Side-chain swaps in a minibinder against Q56419

We start with a four-helix minibinder of 104 residues, lying against the protein with UniProt accession Q56419. Every structure and binding outcome here is computed rather than measured.

The target sequence: MEGRTLEEVQEEVFKRHGVLVPKKELEDLAKALEEAGLLLTEKVEARLKEEEEKLKRERPMRLAGLSYPEGEREARAFLEAFRASYPGEGEEARVLLMPHLEPSRVPEVYGAALAALEKTPPPERIYLVGVAHRPLKEKAAALPVPFQTPFGPALPDLPALQALDALLPFELFNTPLAFREEHSLELPLFFLKGRFPEARVLPLLVARRSPELGEALKVVLRDFPGLLVLAVDLSHVGPRFGDTPLTRTLAEEARRRDLGFLERLAEGEPEAALAFLGANPTRIDGVEVVASLLPLLRERKGKVLAHRLDLEAPTLSAVGAGTLVL

The starting binder: SMEEKIRELAEKLAKLAEELAELAAKNDDPEELEKKMEEFIRVVLELYELTKEMNNPEAEYWLEMTIELVWEFLDAFREGNVEDAVELLMYIAEAAEMLAEALS

Co-folded model of the target and the binder:
């Protein structure tokens, strides 16, 4: 380390782990920040405060025209195309695990979720549990406002959300900005709202394992029955996630790990599913959500409907996606 | 200890991210901004290497979030989206702070 330049150290670590930040890119960033920087921090802070106030009233679509169509007619055709990409039949779900990865990358996995929804009686409400991709003030959060979709607003189930908040040792409505760009709710919600247009929603995020959330949800679900949706992706492998470049062997291991995890969940054994992952670093979004919701997953048997390990060639990385009904 | 070193680096990363955002706002010392960016990247790389040796699920969670946020930051940087890059630095600072707390 001593006697080597920063550039030499960076290059050595980047080559070993596939994470590369060339010196030129650092210089270009510094120049860009310098050119924009006079009022930049104040401008960003003001924008975030304004957006936070708006999020107290509604959550607008952020991915319309990018991940799914903006118009309702086109959005319905989009749903039908995704259902058609999965040739199998679904099964009734009381709990549905589905991905939040970009839909066009795993169309049959979302199609499997739609197949499950076809077999599921329309619920009065949907407990939609995603993964926070921004820091939360607490282990979990909710946003009790309408989420806009091409099919109209997904209305919050305020009584159920208030009952949940009352049972937690922390304020549930704690980080509105974390919902602003949260695709783990928006992408699954598009499919759920399109299939169940009358269902109210509890939009929930998990940051870290919260056993309190699972115990509270078990109580709330007794008084406010509904569909529980775990909107989680599976294995995250490769340099994008702080790992070595993806190889064929590592991809096969990731696929086996995903399926072994899902199969144990399908046996009603969520603790065994978590233990199956072992001491290996968790690269699965689902771990924090599953670990939080153990009381709701125990002894529920079901079926794995689909799985895909989506390869991202430019980054030598991959993300797993699956559909599980319980 | 290894956990103490990782905690110190996480705290350092949080402060560097905040300082980068503030330096960009003042825009009167480009050499210091470039130097801080290089230090920021070095700390991220050191955290990545050291955290692989620890066995602390909460700290592993926050490091994974930090790494994902760094990739989003680099994407914003490559696209020239400076406002997004500064916003992401603020989130990186928060995630690194939570990592340090997980180790305290």
């Amino acid at each position: 380390m001593e006697g080597r330049t920063l550039e030499e150290v960076q290059e050595e670590v980047f080559k070993r782990h596939g994470v590369l930040v060339p010196k030129k890119e650092l210089e270009d960033l510094a120049k860009a920040l310098e050119e924009a920087g006079l009022l930049l921090t104040e401008k960003v802070e003001a924008r975030l405060k304004e957006e936070e106030e708006k999020l107290k009233r509604e959550r607008p679509m952020r991915l319309a025209g990018l991940s799914y169509p903006e118009g309702e007619r086109e959005a319905r055709a989009f749903l039908e195309a995704f259902r058609a990409s999965y040739p199998g039949e679904g099964e009734e779900a009381r709990v549905l695990l589905m991905p939040h990865l970009e839909p066009s990358r795993v169309p049959e996995v979302y199609g499997a979720a739609l197949a499950a929804l076809e077999k599921t009686p329309p619920p009065e409400r949907i407990y939609l549990v995603g993964v926070a991709h921004r820091p939360l003030k607490e282990k979990a959060a909710a946003l009790p406002v309408p989420f806009q979709t091409p099919f109209g607003p997904a209305l919050p189930d305020l009584p159920a959300l208030q009952a949940l908040d009352a049972l937690l040792p922390f304020e549930l409505f704690n980080t509105p900005l974390a919902f602003r760009e949260e695709h783990s709710l928006e992408l699954p919600l598009f499919f759920l709202k399109g299939r169940f247009p009358e269902a109210r929603v509890l939009p929930l995020l998990v940051a870290r394992r919260s056993p309190e959330l699972g115990e509270a949800l078990k109580v709330v679900l007794r008084d406010f029955p509904g569909l529980l949706v775990l909107a989680v992706d599976l294995s995250h492998v490769g340099p994008r996630f702080g790992d070595t470049p993806l190889t064929r062997t590592l991809a096969e291991e990731a696929r086996r790990r995903d399926l072994g995890f899902l199969e144990r969940l399908a046996e009603g054994e969520p603790e065994a599913a978590l233990a199956f992952l072992g001491a290996n670093p968790t690269r699965i979004d689902g771990v924090e959500v599953v670990a939080s919701l153990l009381p709701l997953l125990r002894e529920r048997k079901g079926k794995v409907l689909a799985h895909r390990l989506d390869l991202e060639a430019p980054t030598l990385s991959a993300v797993g996606a699956g559909t599980l009904v319980l | 200890s290894m956990e103490e070193k990782i905690r110190e680096l996480a705290e350092k990363l949080a402060k560097l991210a905040e300082e980068l955002a503030e330096l960009a706002a003042k825009n009167d010392d480009p050499e210091e901004l470039e130097k801080k960016m290089e230090e920021f990247i070095r700390v991220v790389l050191e955290l990545y290497e050291l955290t692989k040796e620890m066995n602390n699920p909460e700290a592993e969670y926050w490091l994974e979030m930090t790494i994902e946020l760094v990739w989003e930051f680099l994407d914003a940087f490559r696209e020239g989206n400076v406002e997004d890059a500064v916003e992401l630095l603020m989130y990186i600072a928060e995630a690194a702070e939570m990592l340090a707390e997980a180790l305290s």

The binder's first two helices meet a largely helical stretch of the target that includes Leu26, Leu29 and Leu33. Along its third helix, Trp62 and Met65 rest on target Pro135, Trp71 lies against target Pro239 and Arg240, and Glu58 and Glu72 pair with target Arg208 and Arg134. The fourth helix adds more salt bridges and nonpolar contact. Each step applies its swaps to the best design so far, which we call the reference.

1. We begin with K26Q+N27G+D28E, and predicted affinity is sharply down. In the reference, binder Lys26 grazes target Leu38, Asn27 rests on target Glu34, and Asp28 has no steady partner. The variant finds no reliable placement, so we cannot read a cause from its contacts. We keep the starting design.

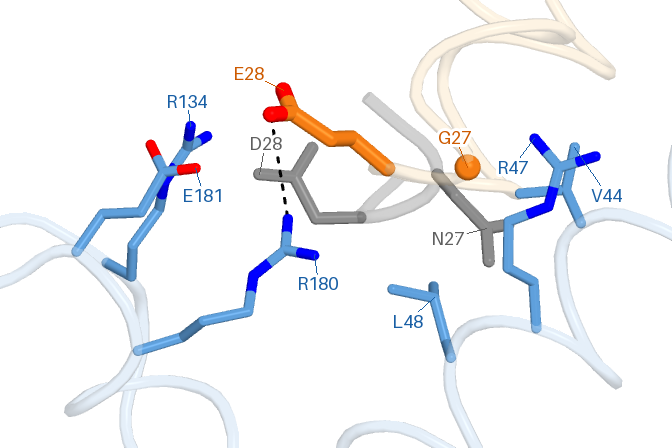
D28E and N27G, with the old binder overlaid on the new pose near target Arg47, Arg134 and Arg180; old side chains are gray, new ones orange and target residues blue. In every panel, a dashed line is a polar contact in that particular model; only those that persist from model to model count as bonds in the text.

2. As far as predicted binding goes, N27M+M37F+L88I is neutral. Binder Met27 keeps the asparagine's contact with target Glu34 and also reaches Leu33, Leu38 and Leu39. Binder Phe37 holds target Leu26 but lets go of Leu29, and position 88 loses its faint touch on target Arg134. The pose shifts, gains and losses may cancel, and the reference stays.

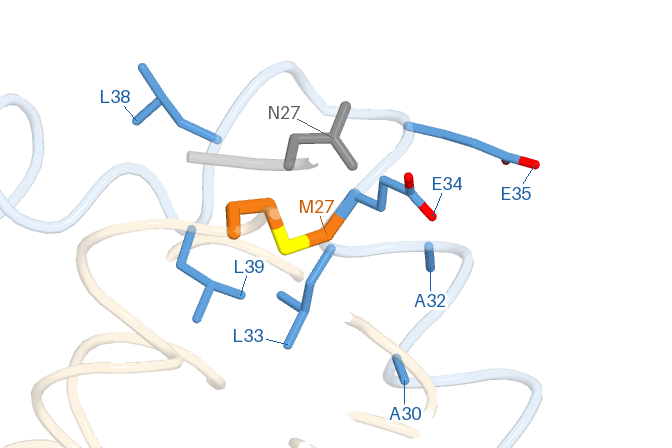
N27M beside target Leu33, Glu34, Leu38 and Leu39.

3. The E72D variant is expected to leave the binder about as able to bind. Aspartate is one carbon shorter than glutamate, yet in a shifted pose it still forms the salt bridge to target Arg134. Either length of acid seems to serve, and we keep Glu72.

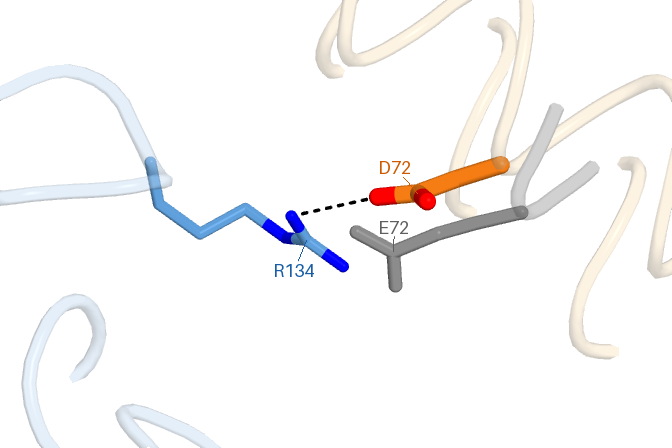
E72D beside target Arg134.

4. Benchmarked against the reference, M54K ranks slightly higher for predicted binding. Neither methionine nor lysine at this loop position steadily touches the target. The pose moves, and binder Phe73 and Leu74 come away from target Leu29 and Val21, so the contacts do not explain the small gain. Lys54 enters the reference.

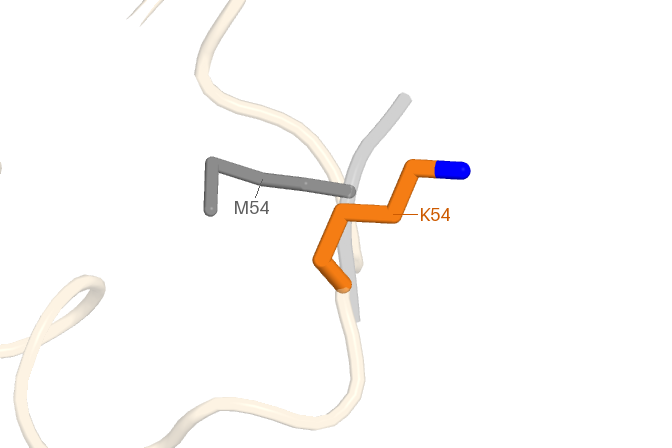
M54K, with the old binder overlaid on the new pose and no target residue near enough to draw.

5. When E18Q+K26Q+N27G+D28E+K54M goes into the reference, modelled binding improves. None of these positions holds the target before or after, but the binder resettles: its Leu33 meets target Glu34, Glu38 meets target Leu6, and Tyr48 hydrogen-bonds to the backbone of target Pro239. Notice that, with Met54 restored, this design differs from the first step's variant only by E18Q. That points to Gln18 in helix 1 as helpful in this background, presumably indirectly. This becomes our reference.

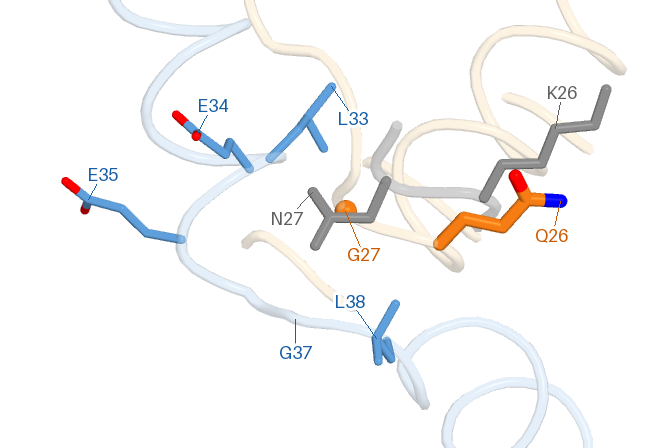
N27G and K26Q near target Leu33, Glu34, Gly37 and Leu38.

6. Next comes K52R, and predicted affinity is flat. The binder's loop lysine forms a salt bridge with target Asp243. Arginine keeps it and adds a hydrogen bond to the backbone of target Gly242, while binder Glu68 loses its bridge to target Arg283. The two basic side chains look interchangeable here, and Lys52 stays.

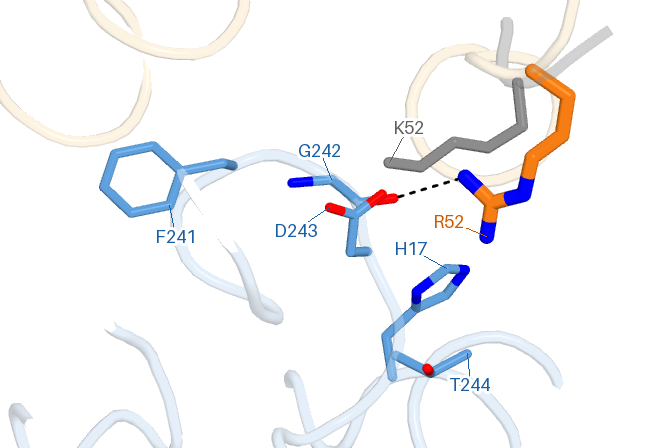
K52R beside target Gly242 and Asp243.

7. For computed binding, M54E+L88E+M98F is strongly detrimental. Locally it looks attractive: in helix 4, Glu88 turns a glancing contact with target Arg134 into a salt bridge, and Phe98 reaches target Pro135 where methionine had no partner. Binder position 54 remains out of contact. But the pose shifts, and helix 2 loses contacts with target Val21, Lys23 and Glu34. We cannot single out one swap, and none is kept.

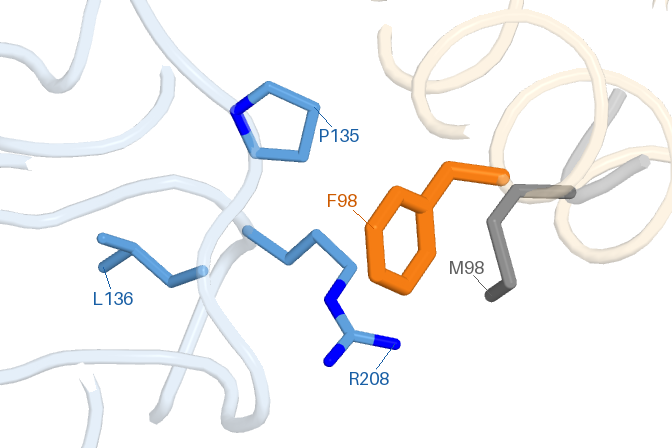
M98F beside target Pro135, Leu136 and Arg208.

8. The K52R+M98K variant is predicted to leave the binder far less able to bind. It has no dependable pose, so we cannot follow the bridge from binder position 52 to target Asp243. Since K52R alone is neutral on this same reference, suspicion falls on M98K. Met98 has no steady target contact, but it may support the binder's own packing, which a charge could upset. The reference stands.

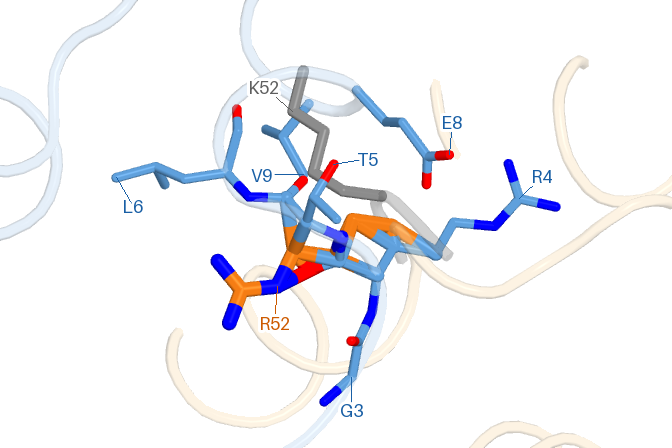
K52R, with the old binder overlaid on the new pose near target Arg4, Thr5, Leu6 and Val9.

9. Set against the reference, E60D+I67V+S104D ranks about equally for predicted binding. Two previously unengaged positions on helix 3 find partners: Asp60 pairs with target Arg283, and Val67 leans on target Phe241. The binder's last residue stays free. As the pose shifts, binder Ile41 leaves target Leu26 and Glu38 leaves target Leu6, perhaps offsetting those gains. We carry nothing forward.

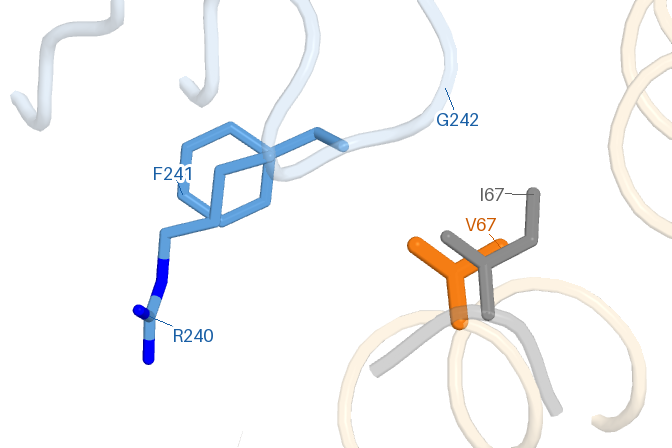
I67V beside target Arg240, Phe241 and Gly242.

10. When Q26D+E64Q is introduced, predicted binding improves. Binder Asp26 just brushes target Leu38, where glutamine had no steady contact. On helix 3, position 64 gives up its salt bridge to target Arg283 and, as a neutral amide, lightly touches target Phe241. Binder Glu68 also settles on Phe241, and binder Leu33 on target Ala30 and Leu33. Better packing may outweigh the lost bridge, though we cannot divide the credit. Both swaps join the reference.

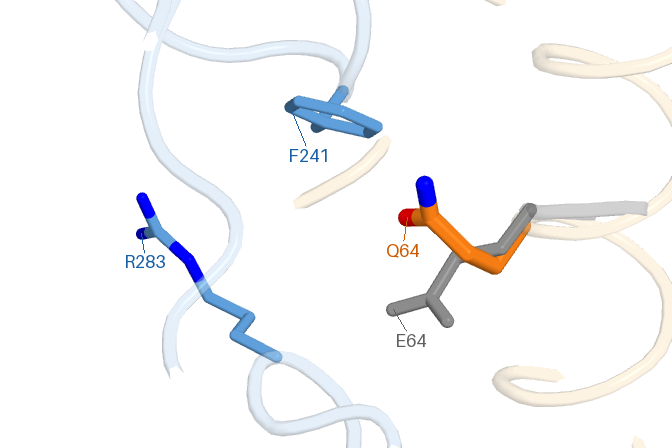
E64Q beside target Phe241 and Arg283.

11. With R42L+E58Y, computed affinity falls steeply. On helix 2, Arg42 lies against target Thr5 and Leu6, whereas leucine contacts target Met1, Leu6 and Val9. On helix 3, Glu58 has a salt bridge with target Arg208, which the uncharged tyrosine only skims. Losing that pairing is a plausible cost, but either swap could contribute. We keep neither.

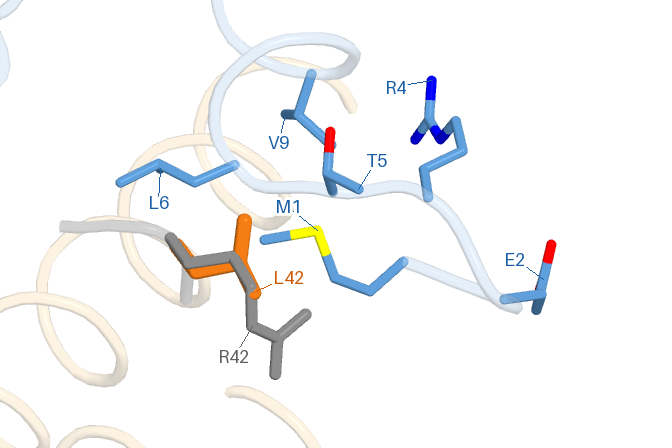
R42L beside target Met1, Thr5, Leu6 and Val9.

12. Where modelled binding is concerned, N55D is detrimental. This loop position has no lasting target contact as either amide or acid. Its neighbours change, however: binder Thr51 loses its hydrogen bond to the backbone of target Gly242, and Lys52 its bridge to target Asp243. The added charge may disturb how the loop sits. Asn55 stays.

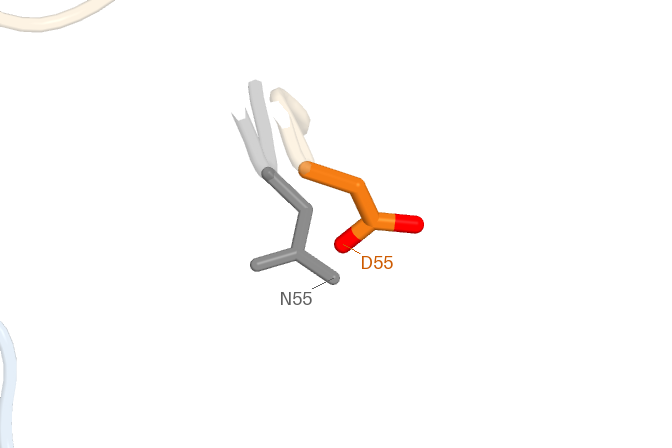
N55D, with no target residue near enough to draw.

13. The A25G+E34K+T51D variant is expected to leave the binder slightly better able to bind. In helix 1, Ala25 only grazes the target, while Gly25 makes backbone hydrogen bonds to target Leu39 and Thr41, perhaps because losing the methyl allows a closer approach. Binder Lys34 removes an acid that sat close to target Glu27. On the other side of the ledger, Asp51 drops the threonine's hydrogen bond to target Gly242, and binder Lys52 loses its bridge to target Asp243. The swaps go forward together, their separate effects unknown.

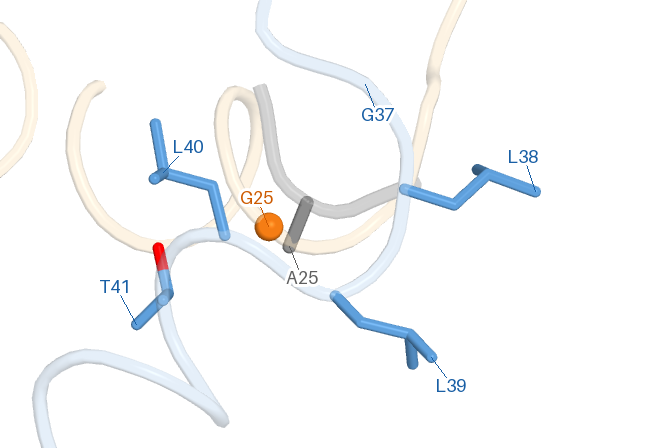
A25G beside the target stretch from Gly37 to Thr41.

14. Compared with the reference, L33I+K52R+L74M ranks about level for computed binding. Binder Ile33 keeps target Glu34 and trades target Leu33 for Ala30. Binder Arg52 retains the lysine's hydrogen bond to target Gly242 but approaches the like charge of Arg283. Binder Met74, like the leucine before it, hardly reaches the target. These look like even exchanges, and the reference holds.

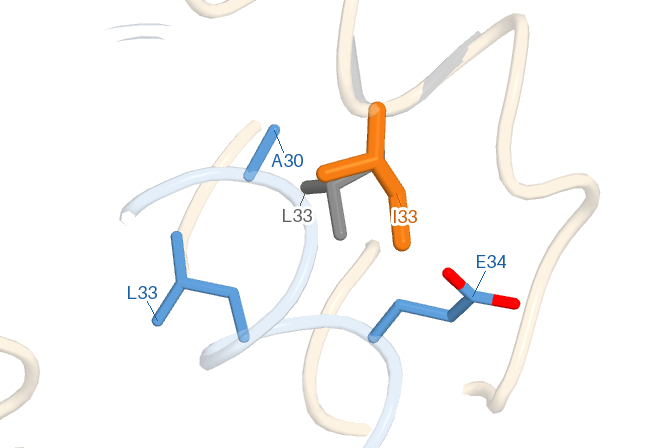
L33I beside target Ala30, Leu33 and Glu34.

15. When E31D goes in, predicted binding is essentially unchanged. This helix 2 position has no steady target partner with either acid, and the charge is conserved, which probably explains the tolerance. We keep Glu31.

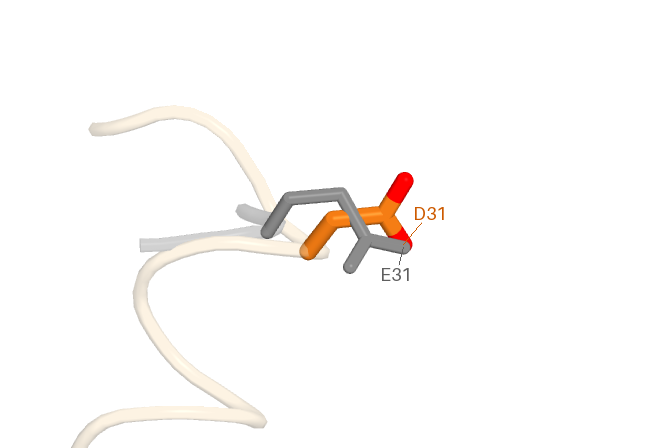
E31D, with no target residue within drawing range.

16. For R42W, predicted affinity is down. Tryptophan spreads over target Met1, Arg4, Leu6 and Val9, where arginine rests on Thr5 and Leu6. Next door, though, binder Ile41 loses target Leu6 and Val21, and farther along binder Leu33 loses target Leu33. Like leucine earlier, a hydrophobic residue here reaches the target's N-terminus, apparently at the expense of packing elsewhere on helix 2. Arg42 stays.

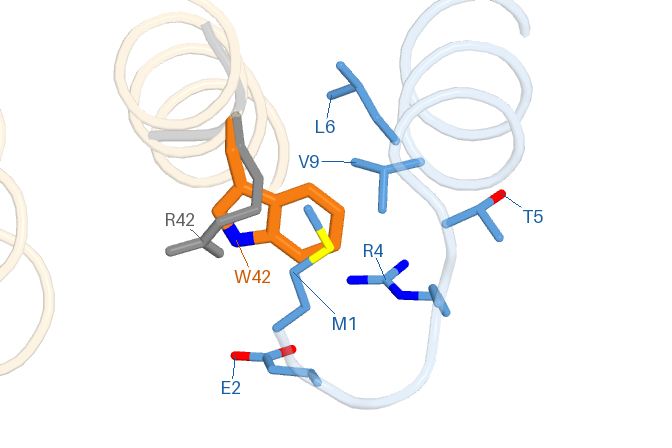
R42W beside target Met1, Arg4, Leu6 and Val9.

The best design overall is therefore the reference from step 13, which differs from the start by E18Q+A25G+K26D+N27G+D28E+E34K+T51D+E64Q. It ranks far above the starting design for predicted binding, and its interface is modelled with confidence.

Its sequence: SMEEKIRELAEKLAKLAQELAELAGDGEDPEELKKKMEEFIRVVLELYELDKEMNNPEAEYWLQMTIELVWEFLDAFREGNVEDAVELLMYIAEAAEMLAEALS

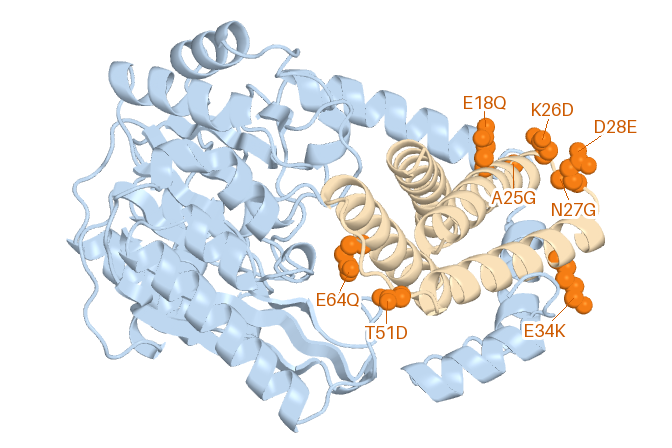
The whole final complex, with the target pale blue, the binder pale orange and side chains that differ from the start as orange spheres.

So what does this target want? The predictions favor nonpolar side chains at binder positions 33, 37, 41, 45, 77, 82 and 86, covering the target's helical surface around Leu6, Val9, Leu26, Leu29, Leu33 and Val44. The favored designs also set large side chains against the target's loops: binder Tyr48 and Trp71 pack on Pro239 and hydrogen-bond to its backbone, while binder Trp62, Met65 and Tyr91 gather on Pro135. Acids answer the target's basic residues, with binder Glu58 at Arg208, Glu72 or Asp72 at Arg134, and Glu83, Asp84 and Glu87 at Arg47.

On the evidence of grouped swaps, the predictions also favor glycine at binder position 25, against the backbone of target Leu39, and a neutral amide at 64, by target Phe241. Away from direct contact, they favor binder Gln18 and keeping Asn55 and Met98. They argue against a hydrophobic replacement for binder Arg42, an acid at 55 or a lysine at 98, and, less certainly, against giving up Glu58. Above all, they favor preserving the fit of the whole interface over adding an attractive contact at one spot.